Minibinder variants against a pentapeptide repeat protein

The target was a pentapeptide repeat-containing protein from Enterobacteriaceae.

Target sequence: LPPSFMERDGDIIKGFNFSNSKFTYSDISHLHFDECRFTYSTLSDVVCSNTKFSSSDMNEVFLQYSMTTQQQPSFIDTTLKNTLI

Starting binder sequence: NKYMKRIKRILGIFRQALPDLANDTEDPEAKKLIKKVQNELEDAYEDAKKKAKKGVDDVEVYEDFMDDIYKILKKYKDDLDEVYDKLEKKNQ

This is the structural model for those sequences.
Amino acid sequence: LPPSFMERDGDIIKGFNFSNSKFTYSDISHLHFDECRFTYSTLSDVVCSNTKFSSSDMNEVFLQYSMTTQQQPSFIDTTLKNTLI
Amino acid sequence: NKYMKRIKRILGIFRQALPDLANDTEDPEAKKLIKKVQNELEDAYEDAKKKAKKGVDDVEVYEDFMDDIYKILKKYKDDLDEVYDKLEKKNQ
Repeated sequence: LPPSFMERDGDIIKGFNFSNSKFTYSDISHLHFDECRFTYSTLSDVVCSNTKFSSSDMNEVFLQYSMTTQQQPSFIDTTLKNTLI
Repeated sequence: NKYMKRIKRILGIFRQALPDLANDTEDPEAKKLIKKVQNELEDAYEDAKKKAKKGVDDVEVYEDFMDDIYKILKKYKDDLDEVYDKLEKKNQ
């Protein structure tokens, strides 16, 4: 039951642009991206257990979950146009 | 140490994204800006390591690191957004 430090209100990556980026084998589990942009990014074999995307642009993204992802990410107020998951 | 592992995870995101941005831009001043951001993020990581070696509580080390990262990213946000905007126009 540990309240993970990653589950605190202050653990938000906010307002950042990650467009046109290639993330391979990255572990982004339990991170919260708010008002971020990932347009045209490739996230291959990422571990995204409980990753939260809110108010973000994830259009034109290729997202492939790692086999070790245990809980699905959530998308709140986030656009996913032409995104392959 | 699970907190240091998470610190490395967060730093790792920028270690992947910022070189990609630097490689994609042709503007030397943008490359210098990106390098400066990278250096400041690495300094924040070194500071976190020093605090951990001094025995600062693991949660406090992590929270201080996140505060540092947030300040760095906020400081350069507008400039970095301009670099990304130029790249997106090329891709469209």

Nothing was measured in a lab: every structure and outcome here is a computed prediction.

Variant 1. The starting design, the first parent, received I13L, Y62M and E88D. Binder Ile13, on helix 1, had rested against target Phe18, Phe23, Ile28 and Phe33. On helix 3, Tyr62 had touched target Asp11, and Glu88 had formed a salt bridge with target Arg37. The variant was predicted to keep about the parent's affinity and was not retained. Met62 and Asp88 held the same partners, while Leu13 lost only target Phe18. Similar chemistry probably preserved enough of the interface, despite some contacts lost elsewhere.

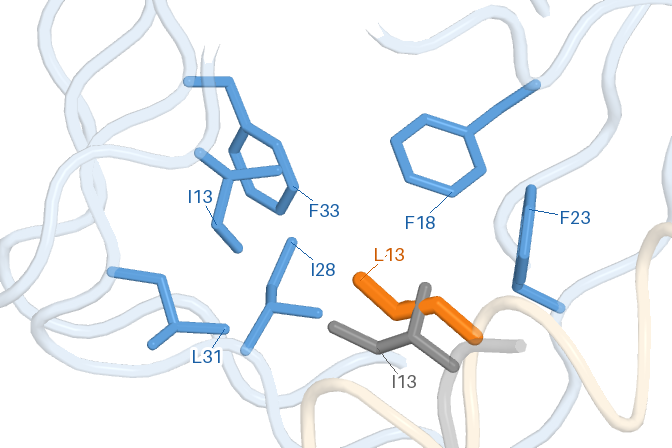
The I13L swap, with the old side chain gray, the new one orange, and target Ile13, Phe18, Phe23, Ile28, Leu31 and Phe33 blue. In every panel, a dashed line is a polar contact in that particular model; the description keeps to bonds found in a majority of the models.

Variant 2. A17K and D24S changed helix 1, where Ala17 had sat against target Phe23 and Asp24 had grazed target Asn20. Given these swaps, the binder was expected to bind worse, and the parent stayed. The variant could not be placed reliably on the target, so its contacts offered no explanation. A long, charged lysine may have fitted poorly where a methyl group had met an aromatic ring.

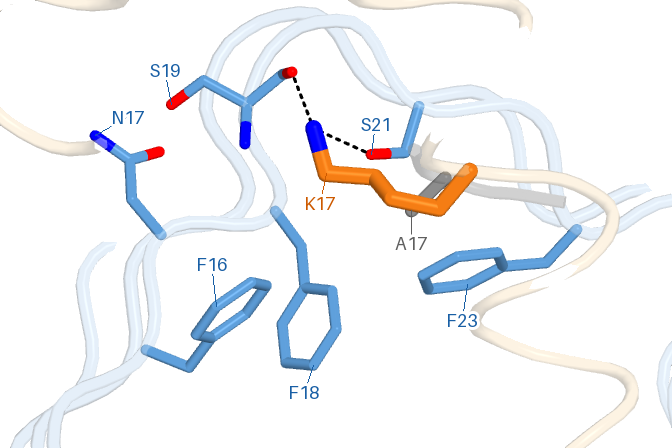
The A17K swap with target Phe16, Asn17, Phe18, Ser19, Ser21 and Phe23.

Variant 3. The swaps were R9K, Y84N and Q92H. Arg9, on helix 1, had formed a salt bridge with target Asp27. Tyr84, on helix 3, had lain along target Asn17, Phe18 and Ser19, and the terminal Gln92 had lacked a regular partner. Predicted binding went up, and this became the parent. Lys9 kept the bridge, hydrogen-bonded to the backbone and side chain of target Ser29, and touched target Leu31. Asn84 left target Phe18 but bonded through its backbone to target Asn20, while His92 met target Tyr40. The added polar contacts plausibly helped, though no swap was tested alone.

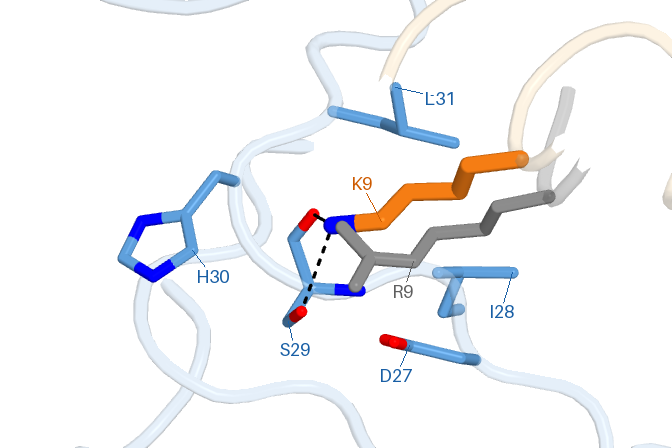
The R9K swap with target Asp27, Ile28, Ser29, His30 and Leu31.

Variant 4. Y3F and I13V changed helix 1. Tyr3 had only brushed target Glu7, whereas binder Ile13 had sat among target Phe18, Phe23, Ile28, Leu31 and Phe33. In the model, the pair appeared to leave the binder better at binding, and both were carried forward. Phe3 made no lasting contact. Val13 kept the phenylalanines and exchanged target Ile28 and Leu31 for target Ile13, which binder Phe14 now also reached. The smaller side chain may have let the helix settle more comfortably on this hydrophobic patch.

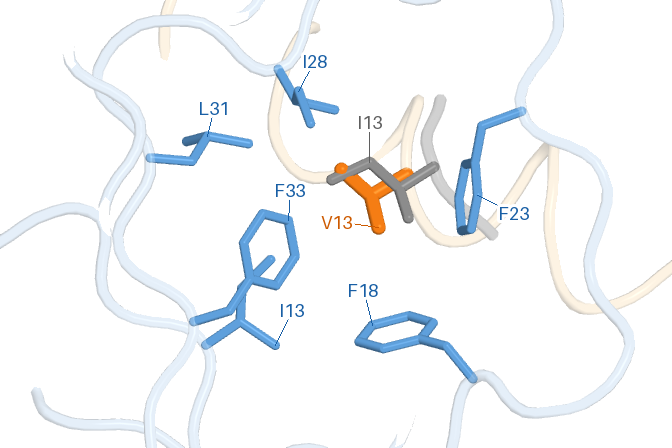
The binder's I13V swap with target Ile13, Phe18, Phe23, Ile28, Leu31 and Phe33.

Variant 5. K9E, V13I and Y70F came together. Lys9 had engaged target Asp27, Ser29 and Leu31, Val13 had occupied the hydrophobic patch, and Tyr70, on helix 3, had skimmed target Ile12. The variant was predicted to lose a great deal of affinity and was dropped. Glu9 put a negative charge beside target Asp27 and lost the bonds to Ser29. The binder shifted, its restored isoleucine missed target Ile13 and Phe33, and Phe70 had no consistent partner. Charge repulsion was a likely contributor.

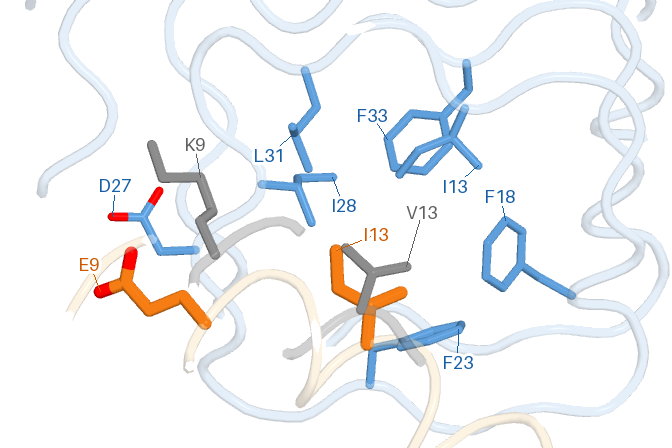
The V13I and K9E swaps with target Ile13, Phe18, Phe23, Asp27 and Phe33.

Variant 6. V13F, F14Y and D24N all fell on helix 1. Val13 had touched target Ile13, Phe18, Phe23 and Phe33, Phe14 had met target Ile13, Phe16 and Phe18, and Asp24 had just reached target Asn20. With these swaps, the binder was expected to bind far worse, so the parent stood. Phe13 traded target Ile13 for Ile28, Tyr14 kept its neighbours, and Asn24 bonded to the backbone of target Asn20. These contacts did not explain the drop, although extra bulk or a hydroxyl may have suited the hydrophobic patch poorly.

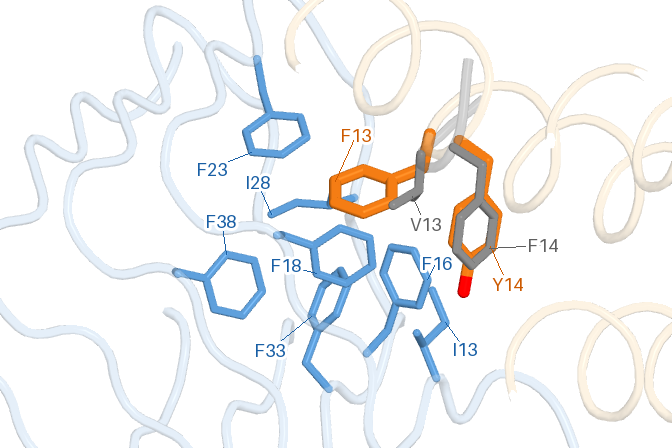
The V13F and F14Y swaps with target Ile13, Phe16, Phe18, Phe23, Ile28 and Phe33.

Variant 7. R6N and K9Q replaced helix 1 residues that had formed salt bridges, Arg6 with target Asp11 and Lys9 with target Asp27. Computed binding went down, and neither swap was kept. Asn6 scarcely reached target Asp11, while Gln9 bonded to the backbone of target Asp27 and Ser29. Neutral amides apparently could not replace positive charges facing these acidic residues.

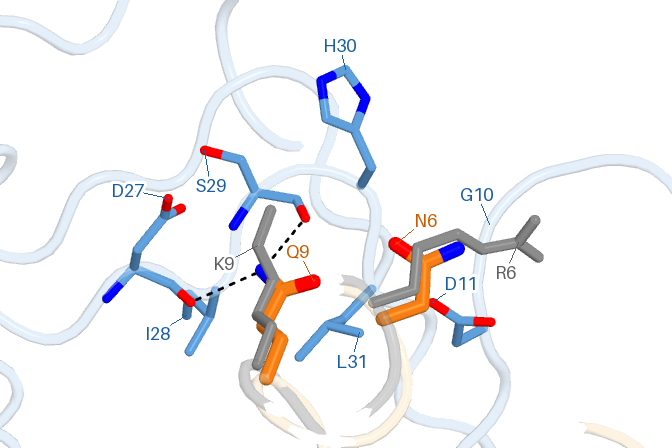
The K9Q and R6N swaps with target Asp11, Asp27, Ser29 and Leu31.

Variant 8. The swaps were F14S, L18V and E88F. On helix 1, Phe14 had pressed against target Ile13, Phe16 and Phe18, with Leu18 grazing Phe16. Binder Glu88 had engaged target Ser19, Arg37 and Tyr40. The modelled binder appeared far worse at binding and was discarded. Ser14 and Val18 made no dependable contact, Phe88 lay against target Asn20 and Tyr40, and the binder moved. Removing an aromatic ring from the hydrophobic patch probably mattered, but the other swaps may have contributed.

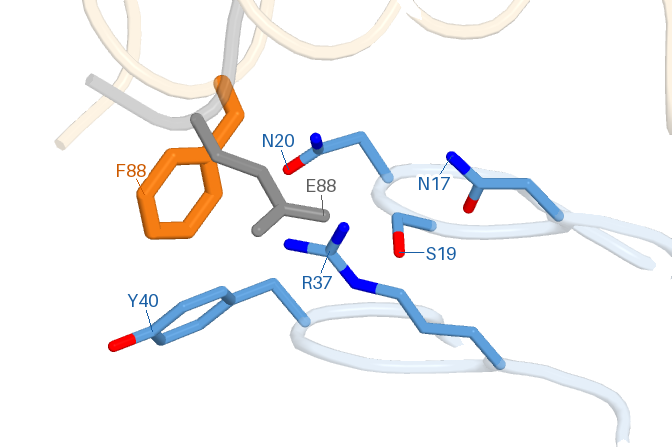
The E88F swap with target Asn17, Ser19, Asn20, Arg37 and Tyr40.

Variant 9. K2E was paired with L73I. Lys2, on helix 1, had made no regular contact, and Leu73, on helix 3, had leaned on target Phe16. The variant was predicted to gain affinity and became the parent. Glu2 remained unengaged, and Ile73 still met target Phe16. Further along, binder Asp81 and Asn84 gained hydrogen bonds to target Asn17 and Asn20 respectively, while some other contacts lapsed. The swapped residues' own contacts left the gain unexplained, though helix 3 may have seated a little differently.

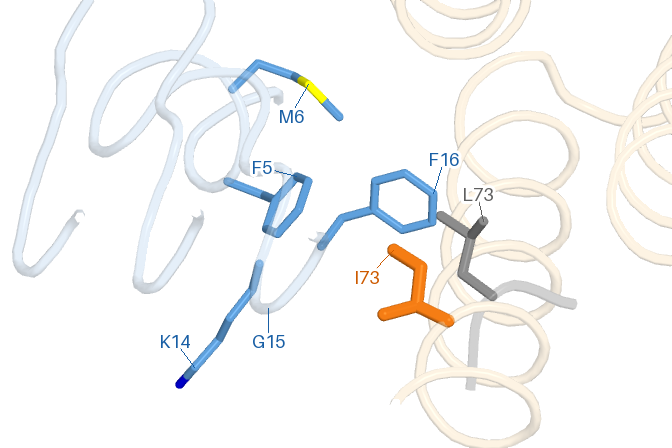
The L73I swap with target Phe5, Met6, Lys14, Gly15 and Phe16.

Variant 10. D58G, D78K and E88S changed helix 3. Of the old residues, only Glu88 had consistently touched the target, at Ser19, Arg37 and Tyr40. Given these swaps, the binder was expected to bind better, and all three were carried forward. Ser88 gave up the salt bridge, hydrogen-bonded to target Asn20 and stayed against Tyr40. Gly58 and Lys78 found no partners, while binder Tyr70 gained contact with target Lys14. A small polar residue may have suited position 88, but its effect was not isolated.

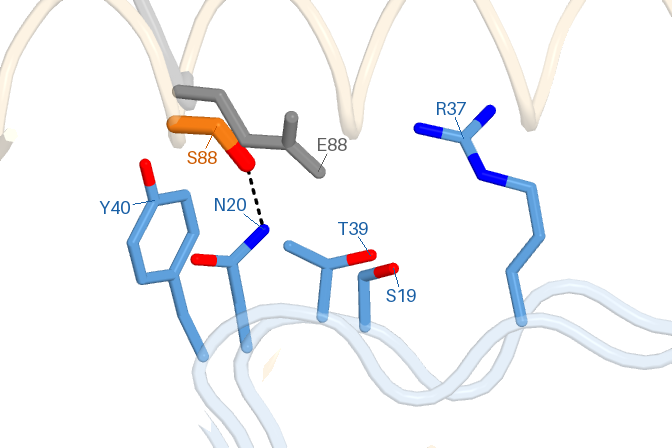
The E88S swap with target Ser19, Asn20, Arg37, Thr39 and Tyr40.

Variant 11. D85Q and L87N altered helix 3, where Asp85 had formed a salt bridge with target Arg37 and Leu87 had rested on target Asn20. Predicted binding fell sharply, and the parent was kept. Neither new residue held a contact, and binder Tyr70, Leu80 and Asp81 also lost interactions. New contacts elsewhere apparently could not make up for the weakened attachment of this helix.

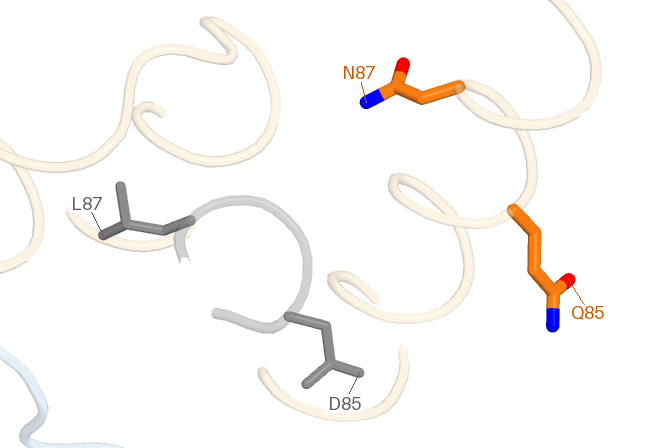
The D85Q and L87N swaps, with the parent overlaid on the new pose and no target residue near enough to draw.

Variant 12. Y45L on helix 2 and D68A on helix 3 replaced residues without regular target contacts. In the model, the binder appeared no better or worse at binding, and the parent remained. Neither replacement engaged the target, which probably explained the tolerance.

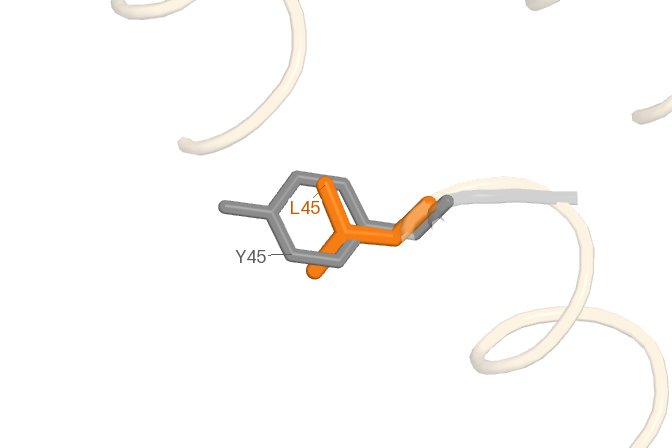
The Y45L swap, with no target residue near enough to draw.

Variant 13. D68A, K74E and K89A changed charged helix 3 residues that had lacked steady partners on the target. The variant was predicted to keep roughly the parent's affinity and was not adopted. The new side chains were equally unengaged, suggesting that charge at these sites mattered little.

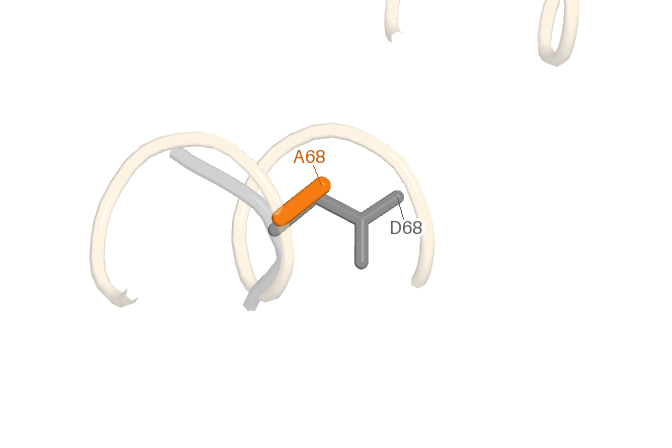
The D68A swap, with no target residue close enough to show.

Variant 14. The swaps were L18I, D81Q and D85R. Leu18 had touched target Phe16, Asp81 had hydrogen-bonded to target Asn17, and Asp85 had paired with target Arg37. So changed, the binder was expected to bind far worse and was set aside. Ile18 kept its contact, but Gln81 only brushed target Asn17, and Arg85 had no partner. As in variant 11, losing the bridge to target Arg37 was a plausible cause, here with a positive charge replacing the acid.

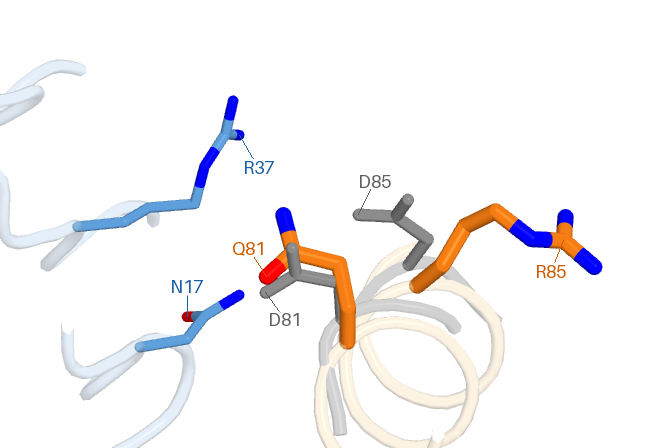
The D81Q and D85R swaps with target Asn17 and Arg37.

Variant 15. E40D on helix 2 and E60K on helix 3 replaced glutamates that had made no lasting target contact. Computed binding stayed about level, and the parent was unchanged. Asp40 and Lys60 also stayed out of the interface, presumably why even a charge reversal was tolerated.

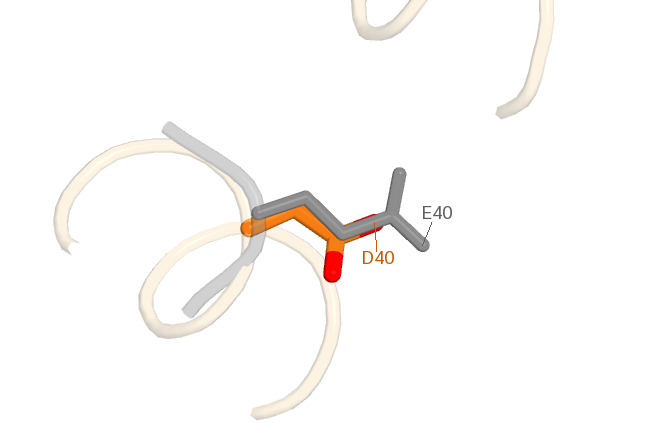
The E40D swap, with no target residue within drawing range.

Variant 16. K9R, D20L and V59A were combined. On helix 1, Lys9 had engaged target Asp27 and Ser29, and Asp20 had hydrogen-bonded to the backbone of target Lys22. Val59, on helix 3, had lacked a partner. In the model, the swaps appeared to leave the binder far worse at binding, and none was kept. Arg9 retained the salt bridge but lost the bond to the side chain of target Ser29. Leu20 touched target Lys22 without a hydrogen bond. Either polar loss could have contributed.

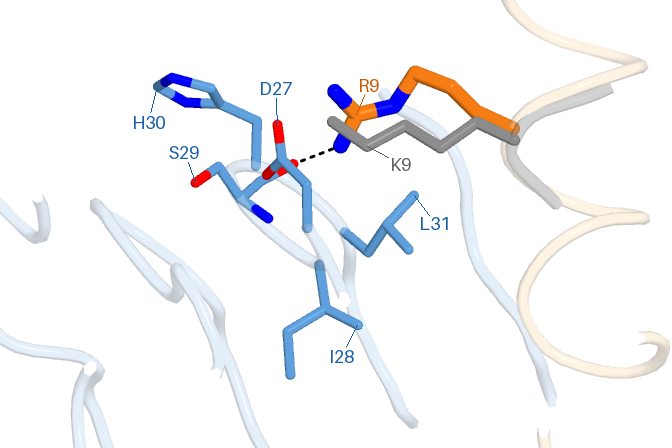
The K9R swap with target Asp27, Ile28, Ser29, His30 and Leu31.

The best design was variant 10, predicted to bind far better than the start through a confidently modelled interface. It carried K2E, Y3F, R9K, I13V, D58G, L73I, D78K, Y84N, E88S and Q92H.

Best binder sequence: NEFMKRIKKILGVFRQALPDLANDTEDPEAKKLIKKVQNELEDAYEDAKKKAKKGVDGVEVYEDFMDDIYKIIKKYKKDLDEVNDKLSKKNH

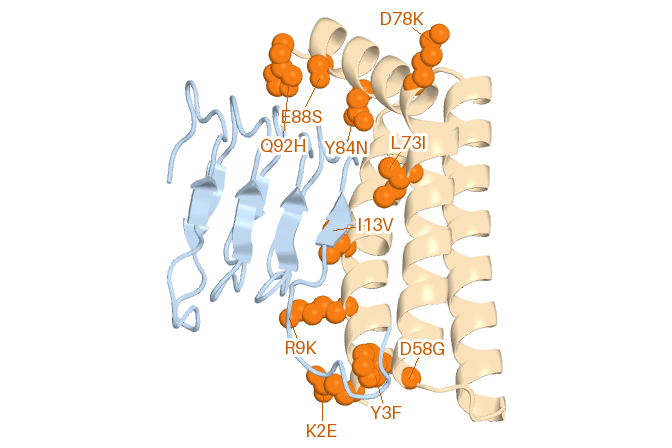
The whole final complex, with the target pale blue, the binder pale orange, and side chains that differ from the start as orange spheres.

The predictions favored a hydrophobic centre with polar contacts around it, supplied mainly by helices 1 and 3. Because swaps always came in groups, preferences at single positions remain inferences. Binder Ile10, Val13, Phe14 and Ala17 covered the patch formed by target Ile13, Phe16, Phe18, Phe23 and Phe33, while binder Leu18, Ile73 and Leu80 gathered around target Phe16. The favored arrangement had small nonpolar side chains at binder positions 13 and 17 and phenylalanine at 14.

Around that centre, the predictions favored complementary charges: binder Arg6 at target Asp11, binder Lys9 at target Asp27 and Ser29, and binder Asp85 at target Arg37. They also favored compact hydrogen-bonding residues, with binder Asp81, Asn84 and Ser88 facing target Asn17 and Asn20, and binder Asp20 joining Gln16 at the backbone of target Lys22.

The changes to avoid, as far as predicted binding showed, were removing the charges at binder positions 6, 9 or 85, placing bulky residues at 13 or 17, putting serine or tyrosine at 14, and giving up the hydrogen bond at 20. The swaps tried at binder positions 40, 45, 60, 68, 74 and 89 made little predicted difference.